# Fitting a minibinder to a LytR/AlgR family response regulator

A protein surface that mixes oily and polar groups sets a binder two tasks at once. Covering the oily groups releases water and generally favors association, but any polar group buried along with them needs a new partner. The site considered here, a largely helical face of a LytR/AlgR family response regulator transcription factor from Pedobacter, is such a mixture of aromatic rings, hydroxyls and charges.

The target sequence is: MKQLLDKNSKNKKAYNCVVIDDEPHVLFQISDYVSAVRKLKLVASFLKPVDGINFINSTNTRIDFLFLDISMQVLNGIETASLLRDKVQFLIFITAYEKYAIEAFHADCDAFVLKPISFEKLLNTVNLLLKKHHRLK

The starting binder, 72 residues long, is: PLSPAEAESFVRFLVPHALERREAVERLARETGDDDFRPPRSLSAYAAEIGLPEEYDPAAEEADRILAELLQ

In silico complex, binder last:
């Protein structure tokens, strides 16, 4: 029973997720992946960074995971990350461009993931970050 | 509503990834337990969301032909 109670952290609300990606297909793909994982909850998804920024700044809901694409407008994605870093627990960049890894590191991201992303890649990234942050309380 | 080009792009991109996710969930649920995952989105609900016919099955051998017909 005690081990079940430790695993039954699911009595908590699920981890809140937001996705920002200017490619509709990828936005839908990541949304589908998040929706398949019981401990994750897709709160919102945005094609435009400004809409994501406005939502996250106005919400009273803690955002646990932000999946953010920096690919085609690197400075825009980096600027978006800087504006939102303190508003989200985990910041994950998803991009087609390995060359932006240094810029992503300077934006204090928690993970940098290259496209094409798979379900297992997304899940492993989430689980790794949660393991590193075992002492959330 | 989606343009024909937008619908084709969605179908050609999204369906293989939804199948990959379904297969991965089925395998991982056997290894780690069903409690970690929500039931897969039904193919009919997914197809309806992107405008595909209800009888569409992306795992069927004729999936590419059905996609081509939908986009006409």
């Amino acid at each position: 029973m005690k081990q079940l109670l430790d695993k039954n952290s699911k009595n908590k609300k699920a981890y809140n997720c937001v996705v920002i990606d200017d490619e509709p297909h990828v936005l839908f793909q990541i949304s589908d992946y998040v929706s398949a994982v019981r401990k994750l909850k897709l709160v919102a998804s945005f094609l435009k960074p400004v809409d994501g920024i406005n939502f996250i700044n106005s919400t009273n809901t803690r955002i646990d995971f932000l999946f953010l694409d920096i690919s085609m407008q690197v400075l825009n994605g980096i600027e978006t990350a800087s504006l939102l870093r303190d508003k989200v627990q985990f910041l994950i960049f998803i991009t087609a461009y390995e060359k932006y890894a240094i810029e992503a590191f300077h934006a204090d991201c928690d993970a940098f993931v290259l496209k094409p992303i798979s379900f297992e890649k997304l899940l492993n990234t989430v689980n790794l970050l949660l393991k590193k942050h075992h002492r959330l309380k | 509503p989606l343009s024909p080009a937008e619908a084709e792009s969605f179908v050609r991109f999204l369906v293989p990834h939804a199948l990959e996710r379904r297969e991965a969930v089925e395998r991982l649920a056997r290894e780690t337990g069903d409690d970690d995952f929500r039931p897969p989105r039904s193919l009919s609900a997914y197809a309806a969301e992107i405008g595909l016919p209800e009888e569409y099955d992306p795992a069927a051998e004729e999936a590419d032909r059905i996609l081509a017909e939908l986009l006409q």

Every complex described here is a computer model, and every outcome is a prediction rather than a measurement. Each mutant is made from, and compared with, the best design so far, called the template.

## The first helix and the target's aromatic rings

The first mutant has leucine in place of both Phe10 and Glu20, in the binder's first helix. It scores far below the template and yields no reliable model of the complex. In the template, Phe10 rests against the target's Pro24, His25 and Phe28, while Glu20 hydrogen bonds to the target's Tyr33 and to the backbone of its Phe119. Leucine offers less surface than the ring and none of the carboxylate's bonding, but this pair of swaps cannot show which loss matters.

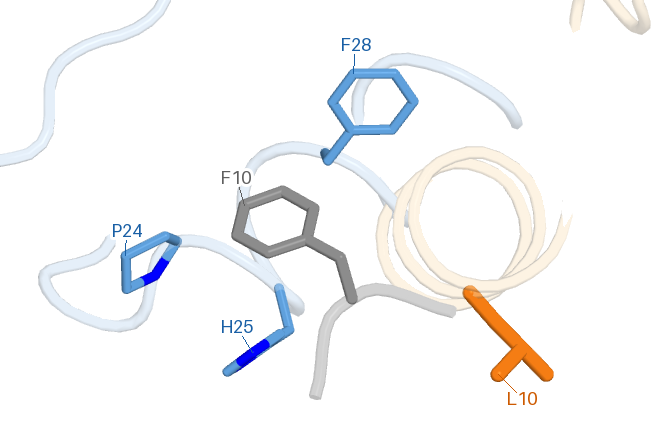
Leucine in place of Phe10, overlaid on the template's pose near the target's Pro24, His25 and Phe28, with the old side chain gray, the new one orange and target residues blue. These views use one predicted model apiece and draw its polar contacts as dashes; only those that persist from model to model count as bonds in the text.

Leucine in place of Glu20 alone also scores far below the template, again without a dependable pose. This swap is therefore enough to cause the drop, and the effect of leucine at binder position 10 remains unknown. Leucine might still lie against the target's Ser118 and Phe119, as glutamate does, but it would probably leave the Tyr33 hydroxyl and the nearby target backbone without a partner.

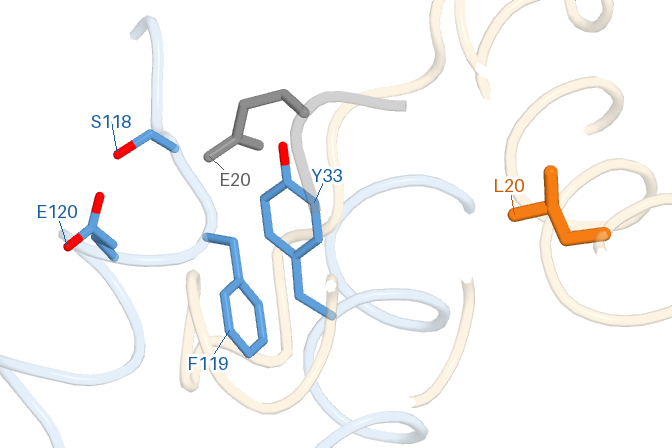
Leucine in place of Glu20, superimposed on the template's pose beside the target's Tyr33, Ser118, Phe119 and Glu120.

## The second helix and the loop before it

With tryptophan in place of Glu49, in the binder's second helix, the mutant scores about level with the template and is not kept. Glutamate only grazes the target's Phe28, whereas the broad indole ring covers Phe28, Ser31 and Asp32. The binder's Arg41 also gains a salt bridge to that aspartate. A larger contact area evidently need not improve predicted binding.

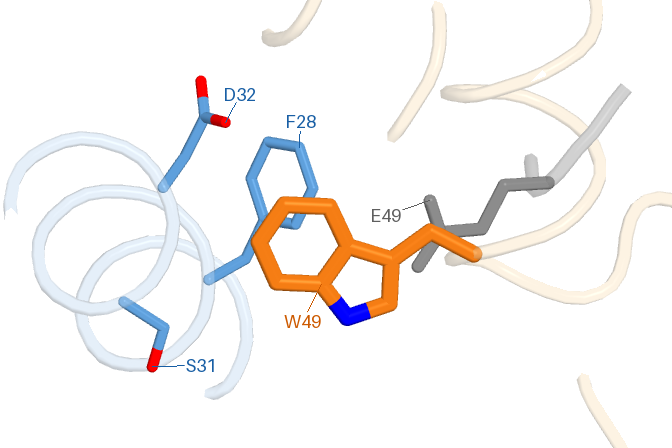
Tryptophan in place of Glu49, with the target's Phe28, Ser31 and Asp32.

Lysine in place of Arg41, in the binder's loop, likewise scores on a par with the template, which stays unchanged. The arginine has no lasting contact with the target, and the lysine merely brushes the target's Asp32 and Ser35. The swap preserves a long, flexible, positively charged side chain, which may be why it changes so little.

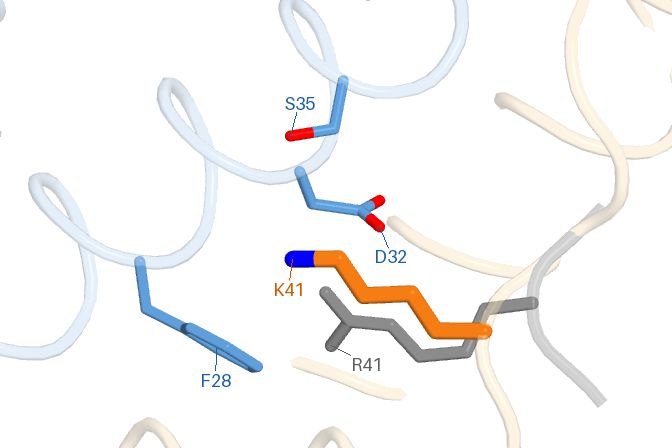
Lysine in place of Arg41, with the target's Phe28, Asp32 and Ser35.

Earlier in the same loop, tryptophan in place of Asp35 scores below the template and leaves the pose uncertain. The binder's Asp35 hydrogen bonds to the target's Arg38 through its own backbone, which tryptophan could in principle also do. The cost may instead come from fitting a bulky ring into the loop, or from removing a negative charge near that arginine.

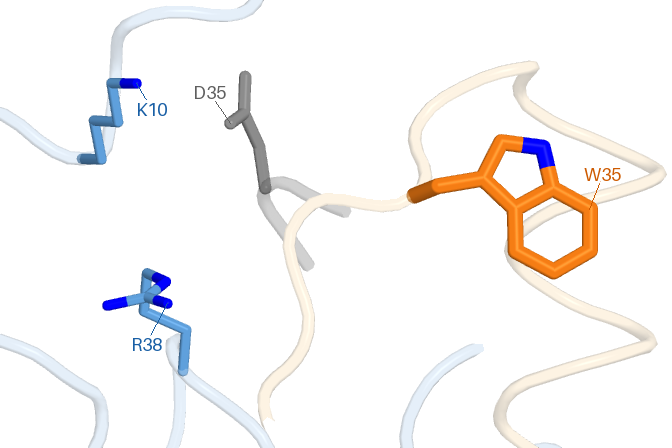
Tryptophan in place of Asp35, overlaid on the template's pose with the target's Lys10 and Arg38.

## The face around the target's Phe28, Gln29 and Asp32

Leucine in place of Phe13, in the binder's first helix, scores about the same as the template and is not carried forward. The phenyl ring spans the target's His25, Val26 and Gln29, while leucine reaches only His25. The binder's His17 also loses its hydrogen bond to the target's Tyr33. These particular contacts appear dispensable.

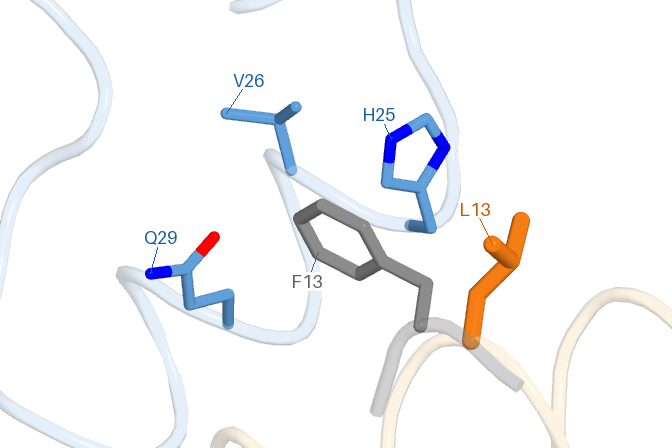
Leucine in place of Phe13, with the target's His25, Val26 and Gln29.

One helical turn along, leucine in place of His17 scores below the template, and the binder finds no convincing placement. Histidine lies against the target's Gln29 and hydrogen bonds to both that residue and Tyr33. A plausible reading is that a pure hydrocarbon is a poor neighbor for this amide and hydroxyl.

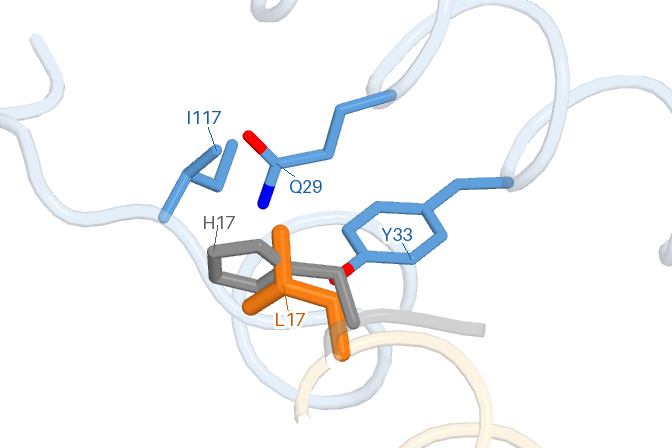
Leucine in place of His17, with the target's Gln29, Tyr33 and Ile117.

The mutant with valine in place of Arg21 and serine in place of Asp35 scores far below the template, with no trustworthy pose. From the first helix, the binder's Arg21 forms a salt bridge with the target's Asp32 and lies along Tyr33, Ala36 and Phe119. Valine has neither the charge nor the reach for this, and it is less comfortable in a helix. Serine also removes a charge from the binder's loop, however, so the blame cannot be assigned to either swap.

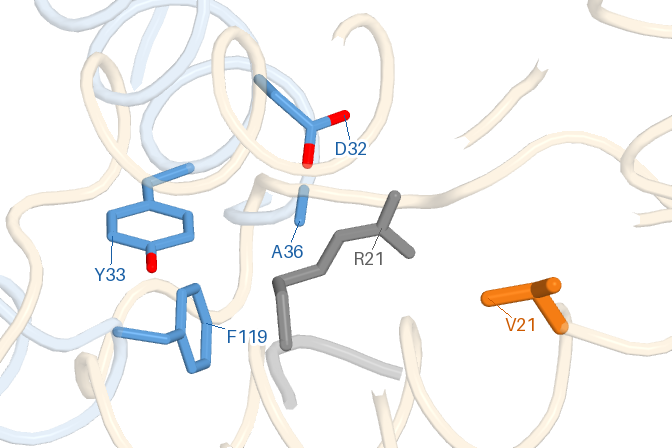
Valine in place of Arg21, superimposed on the template's pose among the target's Asp32, Tyr33, Ala36 and Phe119.

Proline in place of Leu43, in the binder's second helix, scores above the template, and this mutant becomes the new template. Leucine makes no persistent target contact, but proline sits against the target's Phe28, and the whole binder shifts. The binder's Leu2 reaches the target's Pro24, and its Arg21 leaves the target's Phe119. Its His17 gives up hydrogen bonds to the target's Gln29 and Tyr33 in exchange for one to Asp32 and contact with Phe28.

Proline pairs well with aromatic rings and is often suited to the first turn of a helix. Either property could contribute, though with so much movement the gain cannot be traced to one contact.

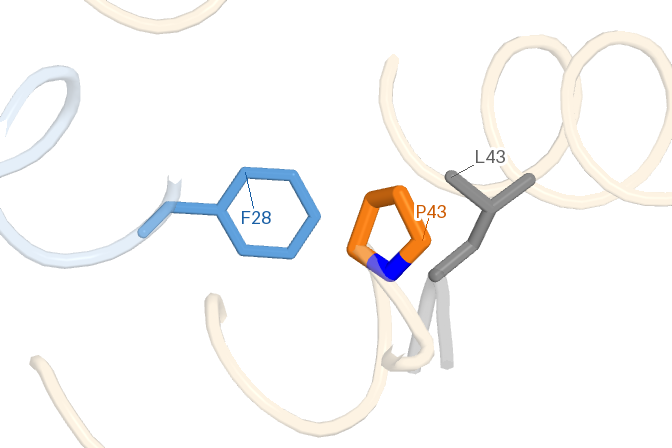
Proline in place of Leu43 beside the target's Phe28, with the previous binder overlaid on the new pose.

Arginine in place of His17 scores above this template and is adopted in turn. Histidine touches the target's Phe28, Gln29, Asp32 and Tyr33, yet arginine keeps only the contact with Gln29. The pose moves again: the binder's Arg21 returns to the target's Phe119, and the backbones of binder Asp36 and Phe37 form hydrogen bonds with the target's Arg38. Meanwhile binder Leu2, Phe10 and Leu28 lose contact with target Pro24, Phe28 and Phe119, respectively. The benefit seems to lie in how the binder as a whole is seated, more than in the arginine's own contacts.

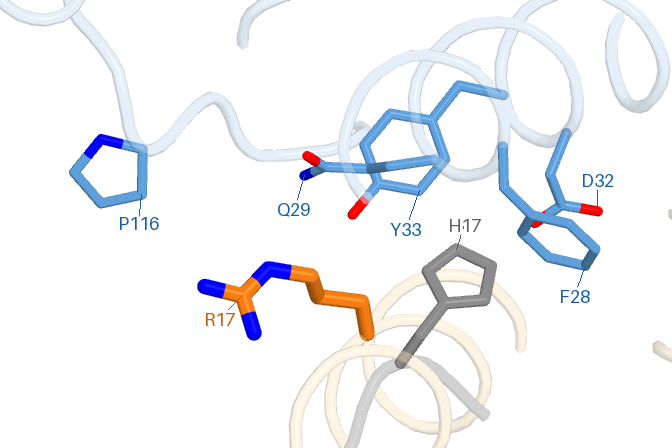
Arginine in place of His17, with the target's Phe28, Gln29, Asp32 and Tyr33.

Asparagine in place of Arg17 scores roughly even with the template, so arginine stays. The short amide hydrogen bonds to the target's Gln29 where arginine simply leans on it, and the binder's Asp36 gains a salt bridge to the target's Arg38. Together with the leucine result, this suggests that the position favors polarity without requiring a charge.

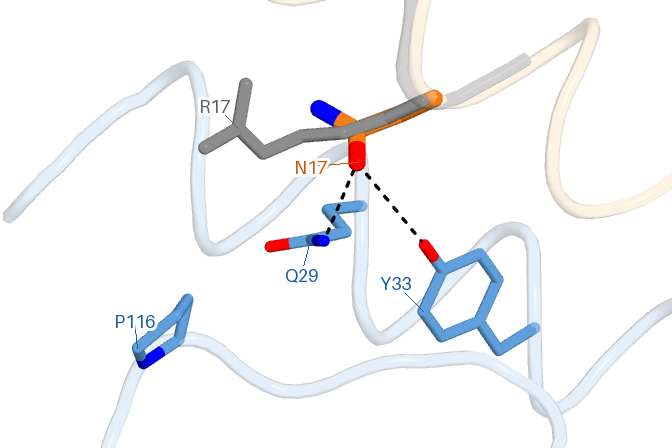
Asparagine in place of Arg17, with the target's Gln29, Tyr33 and Pro116.

## The loop and second helix along the target's Ser31 to Leu40

Tryptophan in place of Glu20, combined with histidine in place of Tyr46, scores far below the template and gives no settled complex. The binder's Glu20 again forfeits its hydrogen bonds to the target's Tyr33 and Phe119 backbone. Tyr46, in the binder's second helix, covers the target's Phe28, Ser31, Asp32 and Ser35, hydrogen bonding to Ser35 and to the backbone of Ser31 and Asp32. The shorter histidine may be unable to reproduce that network, although the loss of glutamate could account for the result by itself.

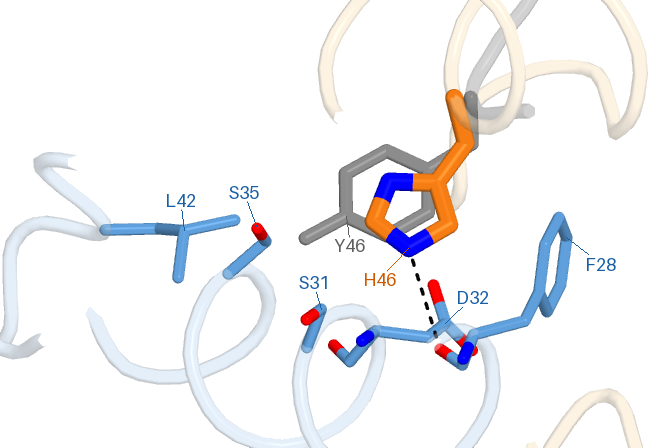
Histidine in place of Tyr46, with the target's Phe28, Ser31, Asp32 and Ser35.

A mutant carrying tryptophan in place of the binder's Arg38 and methionine in place of its Tyr46 scores far below the template too, and its pose is unresolved. This loop arginine hydrogen bonds to the target's backbone at Ser35, Val37, Arg38 and Leu40, where a helix ends. A guanidinium group can serve several exposed carbonyls at once, which an indole cannot. Methionine, for its part, lacks the tyrosine hydroxyl. Both losses are plausible causes, and they are not separated here.

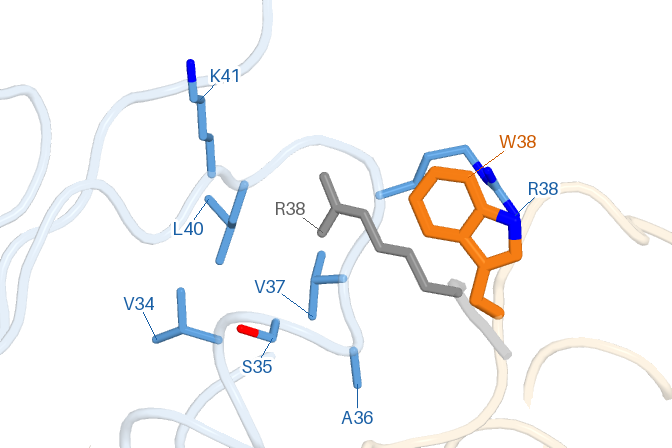
Tryptophan in place of the binder's Arg38, overlaid on the template's pose near the target's Ser35, Val37, Arg38 and Leu40.

Isoleucine in place of Arg41 scores far below the template, although neither side chain makes steady contact with the target. The changes appear elsewhere. The binder's Tyr46 loses its hydrogen bonds to the target's Ser35 and Ser31 backbone, along with its contact with Asp32, while the binder's Arg38 comes to rest on the target's Ser35. Since lysine is tolerated in the starting design, the loop may need a positive charge here, or may be distorted by a side chain that branches close to the backbone.

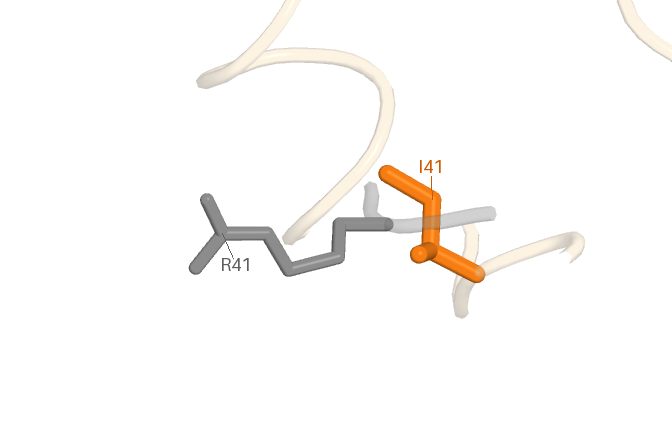
Isoleucine in place of Arg41, with the previous binder overlaid on the new pose and no target residue near enough to be drawn.

With arginine in place of Glu49, the mutant scores far below the template and has no credible pose. The binder's Glu49 has no regular target partner at this stage, so contacts do not explain the result. Tryptophan is accepted here in the starting design, which hints that the added positive charge matters more than the lost carboxylate.

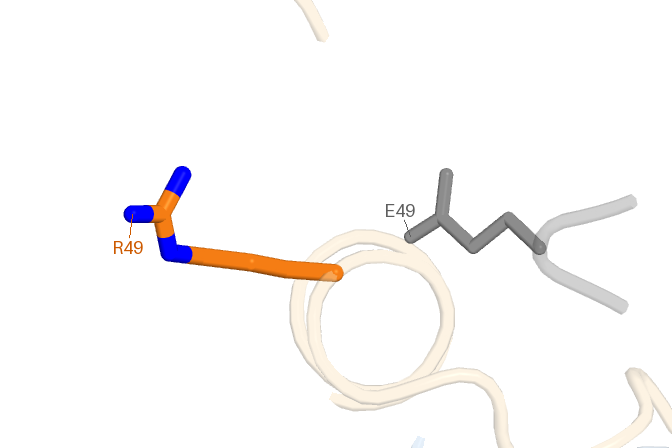
Arginine in place of Glu49, superimposed on the template's pose, with no target residue within drawing range.

## The side chains flanking the target's Asp32

Lysine in place of Arg21, together with arginine in place of Tyr46, scores above the template, and both swaps are carried forward. The binder's Lys21 preserves the salt bridge to the target's Asp32 and the contacts with Tyr33 and Phe119, and it now also lies against Asp32. The binder's Arg46 gives up the tyrosine's hydrogen bonds but stays on the target's Phe28 and forms a salt bridge of its own to Asp32. The aspartate thus has a positive partner from each of two helices. That arrangement may explain the gain, but neither swap can be credited alone.

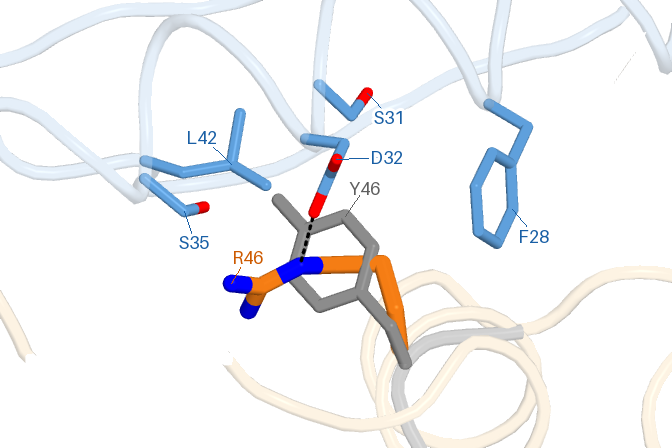
Arginine in place of Tyr46, with the target's Phe28, Ser31, Asp32 and Ser35.

Asparagine in place of Arg17, with arginine in place of Lys21, scores far below the new template. The binder's Asn17 only skims the target's His25, Gln29 and Tyr33. Its Arg21 keeps the salt bridge to the target's Asp32 but trades Phe119 for Ala36. Binder Phe10 slides from target His25 to Phe28, and binder Phe13 loses target Val26 and Gln29. The same Asn17 and Arg21 pair is tolerated when the binder has Tyr46, so the value of these residues appears to depend on what else surrounds the aspartate.

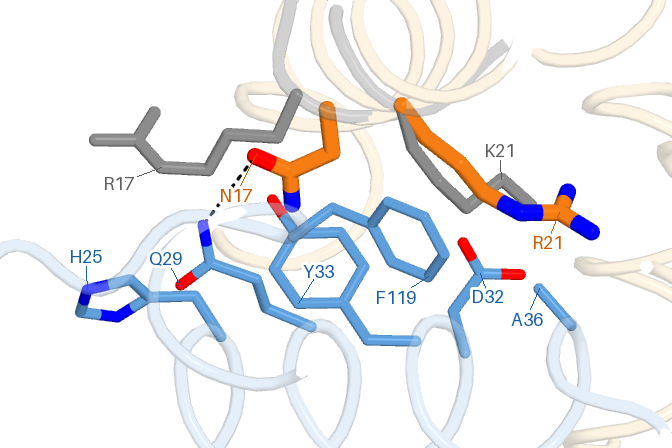
Asparagine in place of Arg17 and arginine in place of Lys21, with the target's His25, Gln29, Asp32, Tyr33, Ala36 and Phe119.

Leucine in place of Arg46 scores far below the template. It still touches the target's Phe28 and Asp32, but the salt bridge is gone. New contacts elsewhere, including a salt bridge from binder Asp35 to target Arg38, do not compensate. Covering a carboxylate with hydrocarbon is probably costly, whereas both arginine and tyrosine bring a polar group to this patch.

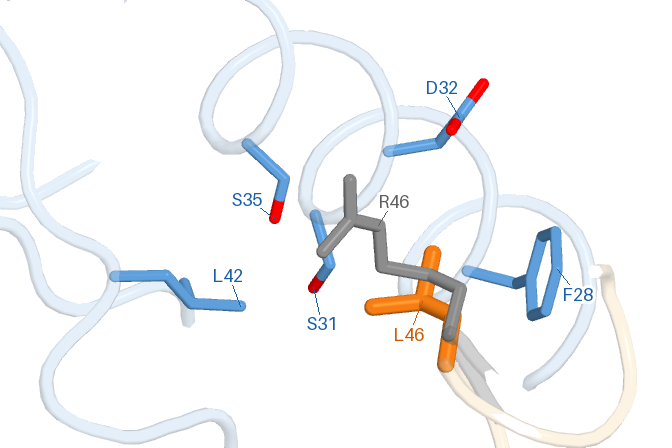
Leucine in place of Arg46, with the target's Phe28, Ser31, Asp32 and Ser35.

## What this target asks of a binder

The best design carries Arg17, Lys21, Pro43 and Arg46. It scores far above the starting binder, and its interface is predicted with confidence.

Its sequence is: PLSPAEAESFVRFLVPRALEKREAVERLARETGDDDFRPPRSPSARAAEIGLPEEYDPAAEEADRILAELLQ

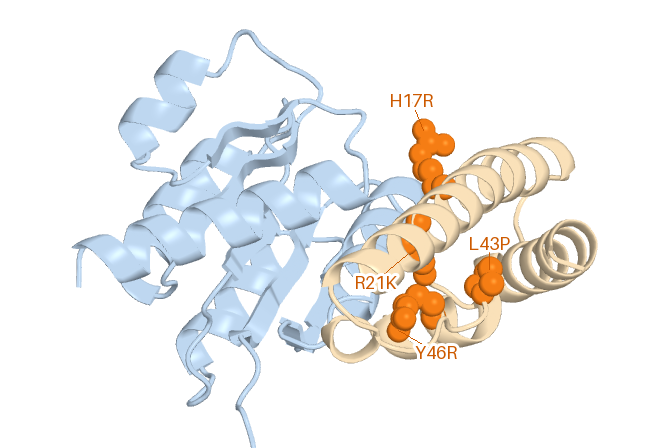
The whole final complex, with the target pale blue, the binder pale orange and the side chains that differ from the start as orange spheres.

The predictions favor long, positive side chains at binder positions 21 and 46, which pair with the target's Asp32 while lying against neighboring aromatic rings. They favor a polar residue at binder position 17, beside the target's Gln29, and proline at binder position 43, perhaps for its influence on the pose. The binder's Glu20 is worth retaining, since both its replacements occur in poorly scoring mutants, although it shows no steady contact in the final model.

In the modeled complex, the binder's loop from Asp35 to Arg38 holds the region around the target's Arg38, mainly through hydrogen bonds involving backbone. Nonpolar contact comes from binder Leu14, Ala47, Ile50 and Leu52 on the target's Phe28, and from binder Val25 and Phe37 on its Phe119. Binder Arg27 pairs with the target's Glu120. These supporting contacts are largely untested by single swaps.

The predictions disfavor leucine at binder positions 17, 20 and 46, tryptophan at 35, isoleucine at 41 and arginine at 49. Overall, they favor a binder that covers the target's aromatic rings while keeping polar partners for the groups between them, with each swap judged in the context of the current template.